Mutations in a minibinder against a Post-SET domain-containing protein

The target is a Post-SET domain-containing protein from Bacillaceae.

Target sequence: MKVGEAVEQSPLLVEVLPSLAKQIKNYFTNNISRFELGIQVDTLRIKTLCDCGEPDCGSFYLTTYEEDRDIEEFNLDGIGTIETQNGLITFIEIFPSPEGNHIRNTLKDNGVLY

Starting binder sequence: NVMERLAKKYKSVNRSKEYVSVNINLGKIPIKPFQFNSGTLRLRVSGFHRSSREEILEAKEKLKKLGKEFPEFKELVKEKIKYAEERLQ

In silico complex, binder last:
């Protein structure tokens, strides 16, 4: 059956950036024992790119992003910074990063816009 | 030390092996000064595409205050204000 009305969803982090997803999951499950956040990684969908304009930035927002909630920040040495809002991962800051340009281009190749 | 002064004023600090950063604008347009172990300063501002004109203008005013109160960031702030003004057009 040819269904011309399928709606493209925001892409899964684990499918588009599997190495990064694995590193983040490992951090939450093995480094700081926030197992609930580690499990969450498998469900994350990428909404938009960061618009900061830095060439070594590969940061992006997840579809969970909201405002005015309890914010936590997690610094992942060698990777970046992860923000949660009310227990949900909402933003992944990849800056400064030698991989930033590659990550940004990979996301663009998968249909992620600013 | 400039990052200590920033952290005290804004009650914010993130430390890693490679840098210290402060977030001086919580919300939709984070404004983040960084100092790396080398002593190098960088200033990151993001979120303009998701923000109203009013939010961008507010962020611009906070950037002006940063440059005034913390001259170490004056030139970096100037660059980010230019970016904000381009987005307002």
């Amino acid at each position: 059956m040819k269904v011309g009305e399928a709606v493209e969803q925001s892409p899964l982090l684990v499918e588009v950036l599997p190495s990064l997803a694995k590193q983040i999951k490992n951090y939450f499950t093995n480094n700081i024992s926030r197992f609930e956040l580690g499990i969450q990684v498998d469900t994350l969908r990428i909404k938009t790119l960061c618009d900061c304009g830095e060439p070594d930035c590969g940061s992006f927002y997840l579809t969970t992003y909201e405002e005015d909630r309890d914010i936590e920040e997690f610094n992942l040495d060698g990777i970046g910074t992860i923000e949660t809002q009310n227990g949900l991962i909402t933003f992944i800051e990849i800056f400064p990063s030698p991989e930033g340009n590659h990550i940004r281009n990979t996301l663009k190749d998968n249909g992620v816009l600013y | 030390n400039v990052m200590e002064r920033l952290a005290k004023k804004y009650k914010s600090v993130n430390r890693s092996k490679e840098y210290v950063s402060v977030n001086i604008n919580l919300g939709k347009i984070p404004i983040k000064p960084f100092q790396f172990n080398s002593g190098t300063l960088r200033l990151r501002v993001s979120g303009f595409h998701r923000s109203s004109r009013e939010e961008i203008l507010e962020a611009k005013e906070k950037l002006k205050k940063l440059g005034k109160e913390f001259p170490e960031f004056k030139e970096l702030v100037k660059e980010k204000i230019k970016y904000a003004e381009e987005r307002l057009q």

All structures and binding effects described here are computed predictions, not laboratory measurements.

Step 1. In your opinion, does F34L push the binder's affinity up or down?

Result: Neither, the prediction suggests. On strand 3, binder Phe34 rests against target Phe95. Leucine keeps that contact and also reaches target Pro96, so an aromatic ring seems unnecessary here. The starting design remains the reference, the best design so far, on which each mutation is made and judged.

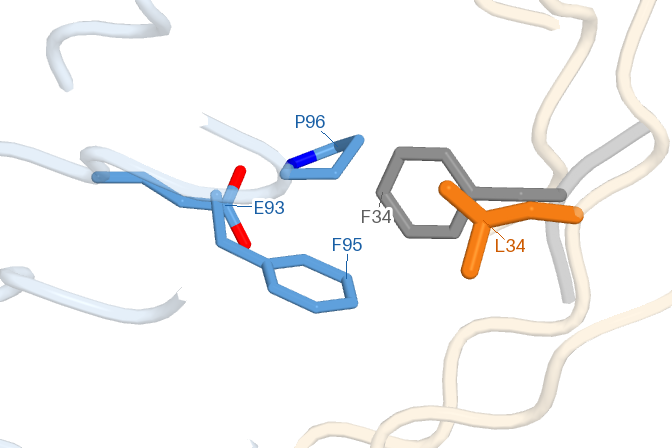
F34L near target Glu93, Phe95 and Pro96, with the old side chain gray, the new one orange and target residues blue. Dashes in these pictures mark polar contacts in a single prediction; some don't hold up in repeat predictions, and the text doesn't count them.

Step 2. Does R42F make this a better binder?

Result: No, it is predicted to be far worse. Binder Arg42, on strand 4, forms salt bridges with target Glu54 and Asp56 and lies against Phe95. The variant cannot be placed reliably on the target, plausibly because phenylalanine offers those acids no positive charge.

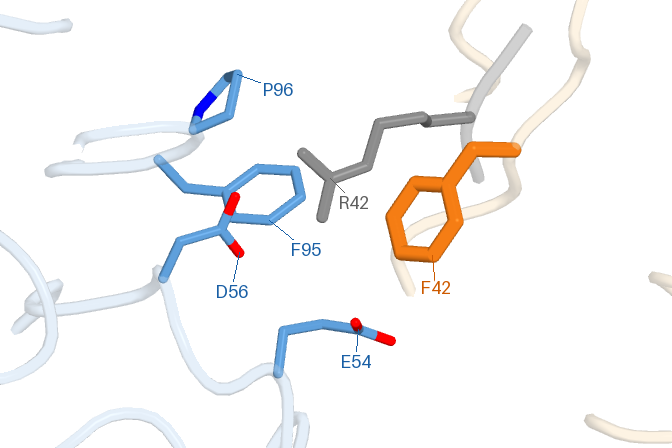
R42F with target Glu54, Asp56, Phe95 and Pro96.

Step 3. Is the H49N variant a stronger binder?

Result: Yes, it is predicted to be stronger, and it becomes the reference. In a binder loop, His49 hydrogen-bonds to target Asp51 through both backbone and side chain, and contacts target Tyr114. Asparagine stays against Asp51 but keeps only the backbone bond, so the contacts do not explain the gain.

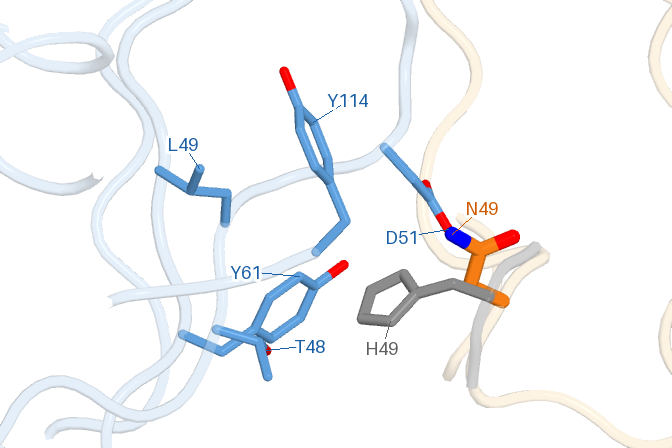
H49N with target Asp51, Tyr61 and Tyr114.

Step 4. Does K17Y weaken or strengthen binding to the target?

Result: It weakens predicted binding. The binder's loop residue Lys17 grazes target Asp77, whereas tyrosine finds no lasting partner. Binder Asn23 also loses its hydrogen bond to target Glu73. Even a loosely placed lysine may supply useful attraction to an acidic surface.

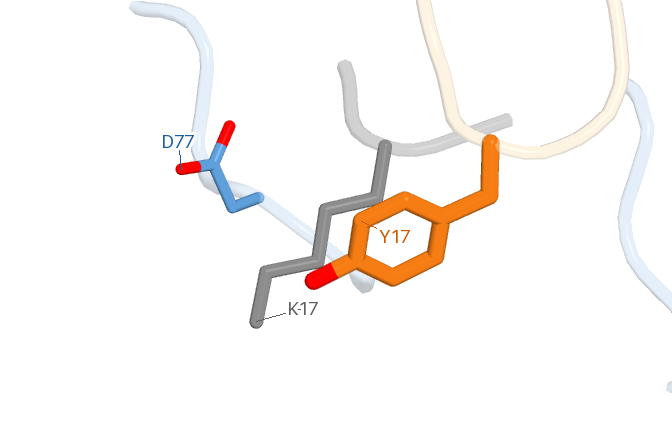
K17Y beside target Asp77.

Step 5. Would you expect R44Y to move affinity up or down?

Result: Down, by the prediction. On strand 4, binder Arg44 lies against target Cys52 and Phe95, hydrogen-bonds to Ser59 and forms a salt bridge with Glu93. Tyrosine contacts target Cys50, Cys52 and Phe95 but makes neither polar link, which probably accounts for the loss.

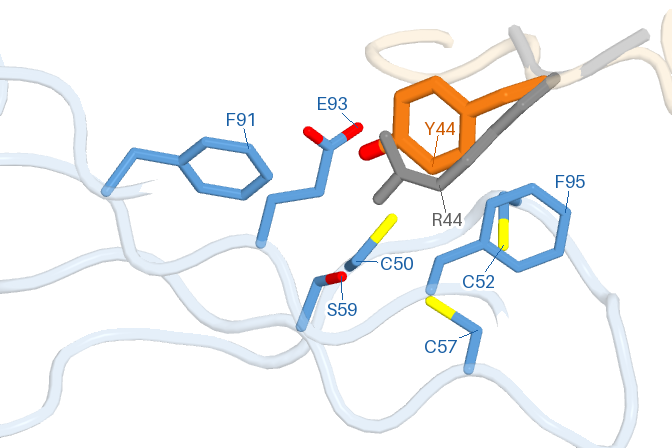
R44Y among target Cys50, Cys52, Ser59, Glu93 and Phe95.

Step 6. Does N23R improve the binder?

Result: Yes, it is predicted to be far better. In a binder loop, Asn23 hydrogen-bonds to target Glu73. The longer, positive arginine forms salt bridges with target Asp68, Glu73 and Glu83 and leans on Ile71, apparently a good match for this acidic cluster. The reference now carries H49N and N23R.

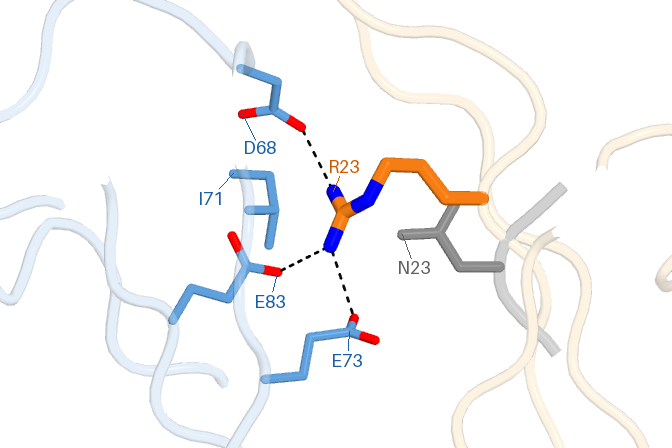
N23R with target Asp68, Ile71, Glu73 and Glu83.

Step 7. Does the V45G variant bind more strongly?

Result: No, its modelled binding is weaker. Binder Val45, on strand 4, only brushes target Cys52, and glycine is similarly peripheral. Elsewhere, binder Arg23 loses its salt bridge to target Glu73. Glycine may loosen the strand, though the direct contacts do not settle the cause.

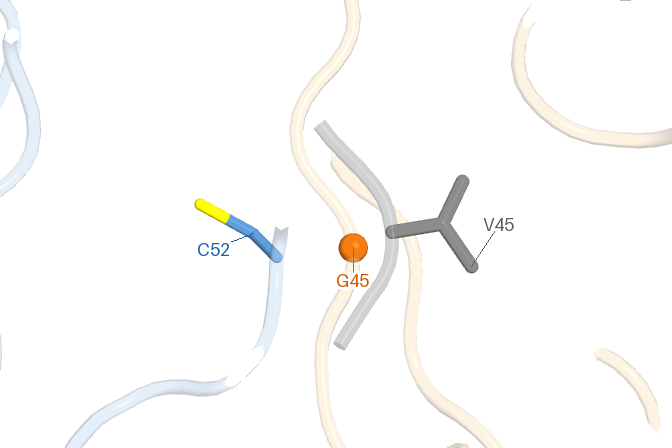
V45G near target Cys52.

Step 8. Is binding weakened or strengthened by F48K?

Result: Greatly weakened, in the prediction. The binder's loop residue Phe48 sits against target Asp51 and hydrogen-bonds to it through the backbone. Lysine instead meets target Tyr61 and Tyr65, while binder Ser46 leaves target Cys52. Phenylalanine may therefore help hold this loop in position.

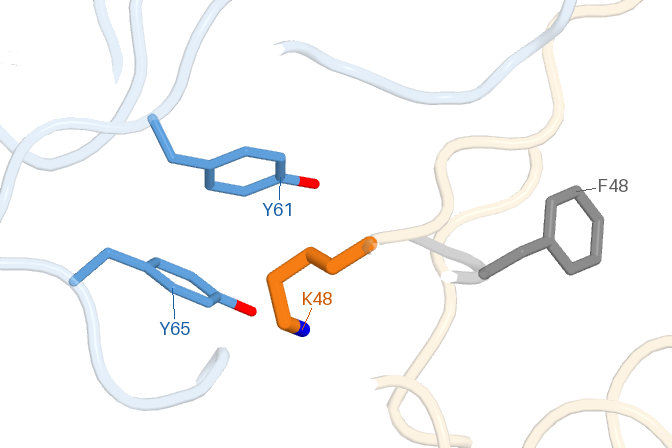
F48K with target Tyr61 and Tyr65, the old binder superimposed on the new pose.

Step 9. Which way do you think V45Y pushes affinity?

Result: Neither way, it seems, as computed binding is about the same. Like valine, tyrosine at this strand 4 position only skims target Cys52. Binder Arg23 again loses its bridge to target Glu73, so that loss alone is unlikely to explain the glycine result. The reference keeps valine.

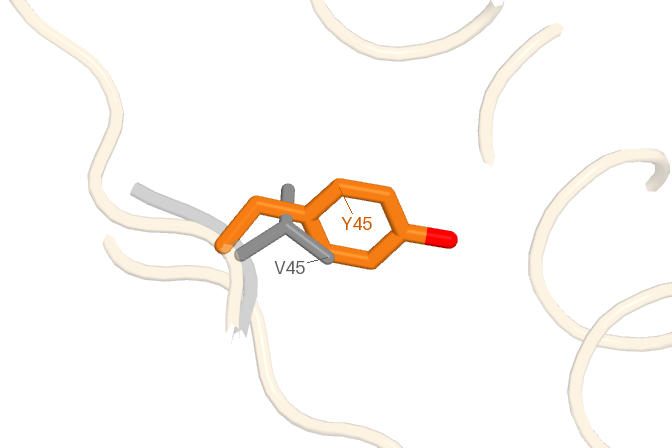
V45Y, with no target residue near enough to show.

Step 10. Does N14Q make for a better binder?

Result: No, a worse one is predicted. On strand 1, binder Asn14 contacts target Glu73 and hydrogen-bonds to Thr81. Glutamine lies against target Asn75 instead, and binder Lys32 loses its salt bridge to target Glu83. The extra length may disturb the neighbouring polar network.

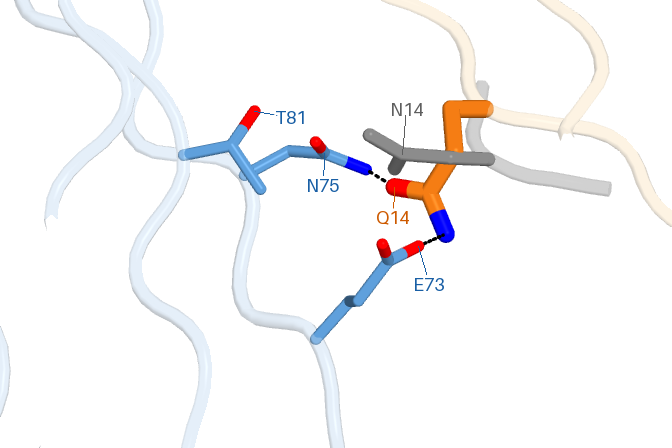
N14Q with target Glu73, Asn75 and Thr81.

Step 11. Is the N14E variant a stronger binder?

Result: No, it is predicted to be far weaker. Glutamate trades binder Asn14's contacts for a hydrogen bond to target Asn75, and binder Lys32 again loses its bridge to target Glu83. Since glutamate is about as long as glutamine, the added penalty probably reflects negative charge near target Glu73.

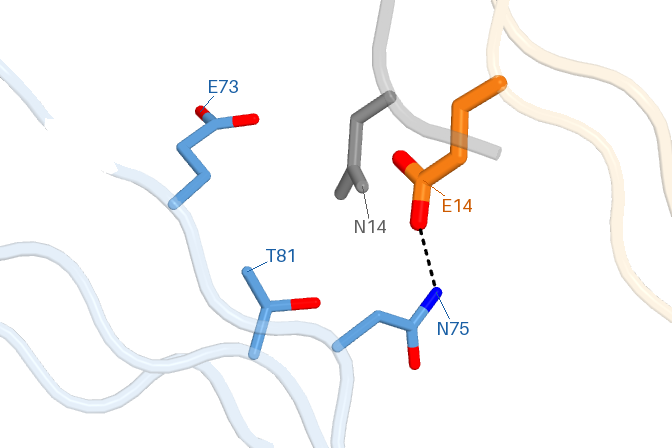
N14E with target Glu73, Asn75 and Thr81.

Step 12. Does R42I weaken or strengthen binding?

Result: It sharply weakens predicted binding. Binder Arg42's salt bridges to target Glu54 and Asp56 disappear, and isoleucine scarcely reaches Glu54 or Phe95. Together with R42F, this suggests that hydrophobic bulk cannot replace a long, positive side chain here.

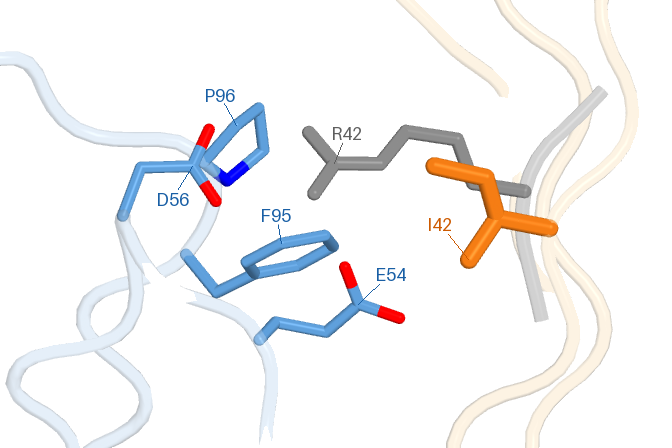
R42I with target Glu54, Asp56, Phe95 and Pro96.

Step 13. What is your view: does K17P send affinity up or down?

Result: Down, as modelled. In the current reference, binder Lys17 rests against target Asp77, which proline hardly contacts. Binder Asn14 also loses its hydrogen bond to target Thr81. Like tyrosine, proline removes a positive charge, and it may also reshape the loop.

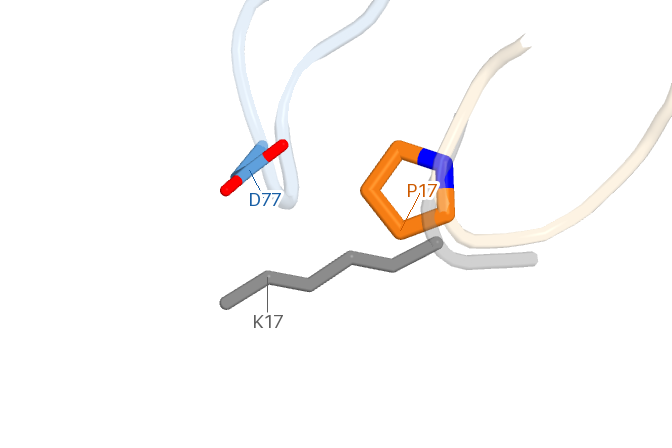
K17P beside target Asp77.

Step 14. Does R44K make this a better binder?

Result: Yes, by the prediction, and the mutation joins the reference. Lysine preserves binder Arg44's salt bridge to target Glu93 and its contacts with Cys52 and Phe95. It also hydrogen-bonds to target Ser59, as arginine does in some variants but not in the preceding reference. The slimmer charged group may fit this site better.

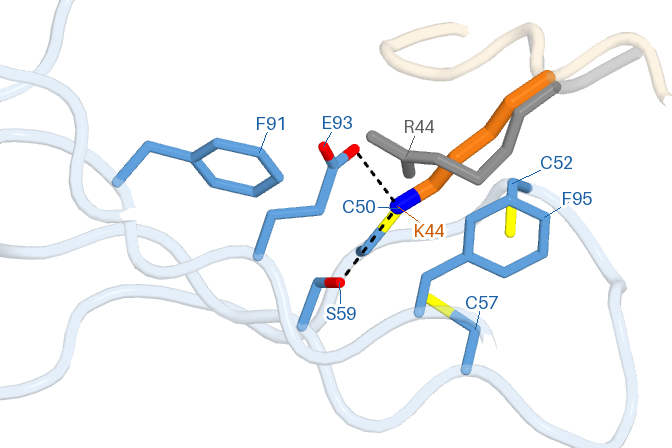
R44K among target Cys52, Ser59, Glu93 and Phe95.

Step 15. Does the R87F variant bind more tightly?

Result: No, it is predicted to bind about as well. On helix 3, binder Arg87 makes only glancing contact with target Asp51, as does phenylalanine. This position seems too peripheral for the change in chemistry to matter, and the reference keeps arginine.

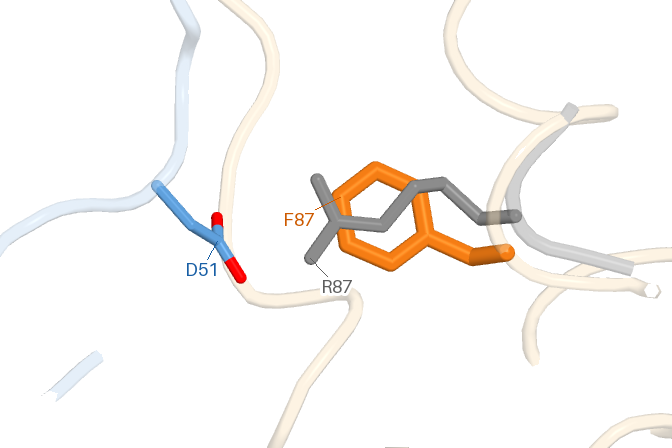
R87F near target Asp51.

Step 16. Does K44Y weaken or strengthen the hold on the target?

Result: It greatly weakens computed binding. Tyrosine fits against target Cys50, Cys52, Glu93 and Phe95 but gives up binder Lys44's salt bridge to target Glu93 and hydrogen bond to Ser59. As with R44Y, aromatic packing appears a poor substitute for these polar links.

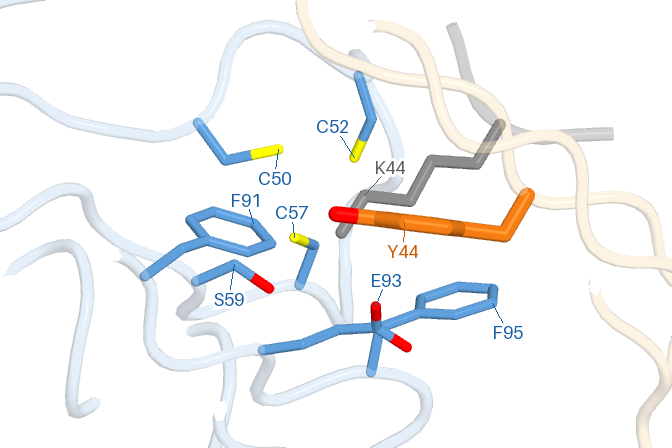
K44Y among target Cys50, Cys52, Ser59, Glu93 and Phe95.

The best design overall carries N23R, R44K and H49N. It is predicted to bind far better than the start, and its interface is modelled with confidence.

Final binder sequence: NVMERLAKKYKSVNRSKEYVSVRINLGKIPIKPFQFNSGTLRLKVSGFNRSSREEILEAKEKLKKLGKEFPEFKELVKEKIKYAEERLQ

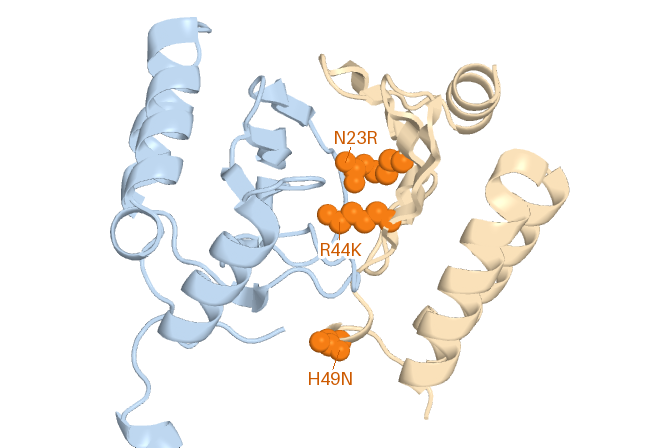
The final complex, with the target pale blue, the binder pale orange and the side chains that differ from the start as orange spheres.

The predictions favor a binder that meets this target's acidic patches with well-placed positive charges. Binder Arg23 pairs with target Asp68, Glu73 and Glu83, binder Arg42 with target Glu54 and Asp56, and binder Lys17 with target Asp77. At binder position 44, facing target Glu93 and Ser59, lysine is preferred to arginine, and both to tyrosine.

Around these charges, the predictions favor keeping the backbone hydrogen bonds from binder residues 47 to 49 to target Asp51, with phenylalanine at 48 and asparagine at 49. Binder position 14 suits the short, neutral asparagine, and position 34 accepts either phenylalanine or leucine against target Phe95. Binder positions 45 and 87 tolerate the aromatic residues tried without benefiting. The changes to avoid in the binder are removing the positive charge at 17, 42 or 44, adding length or especially negative charge at 14, and placing glycine at 45 or lysine at 48.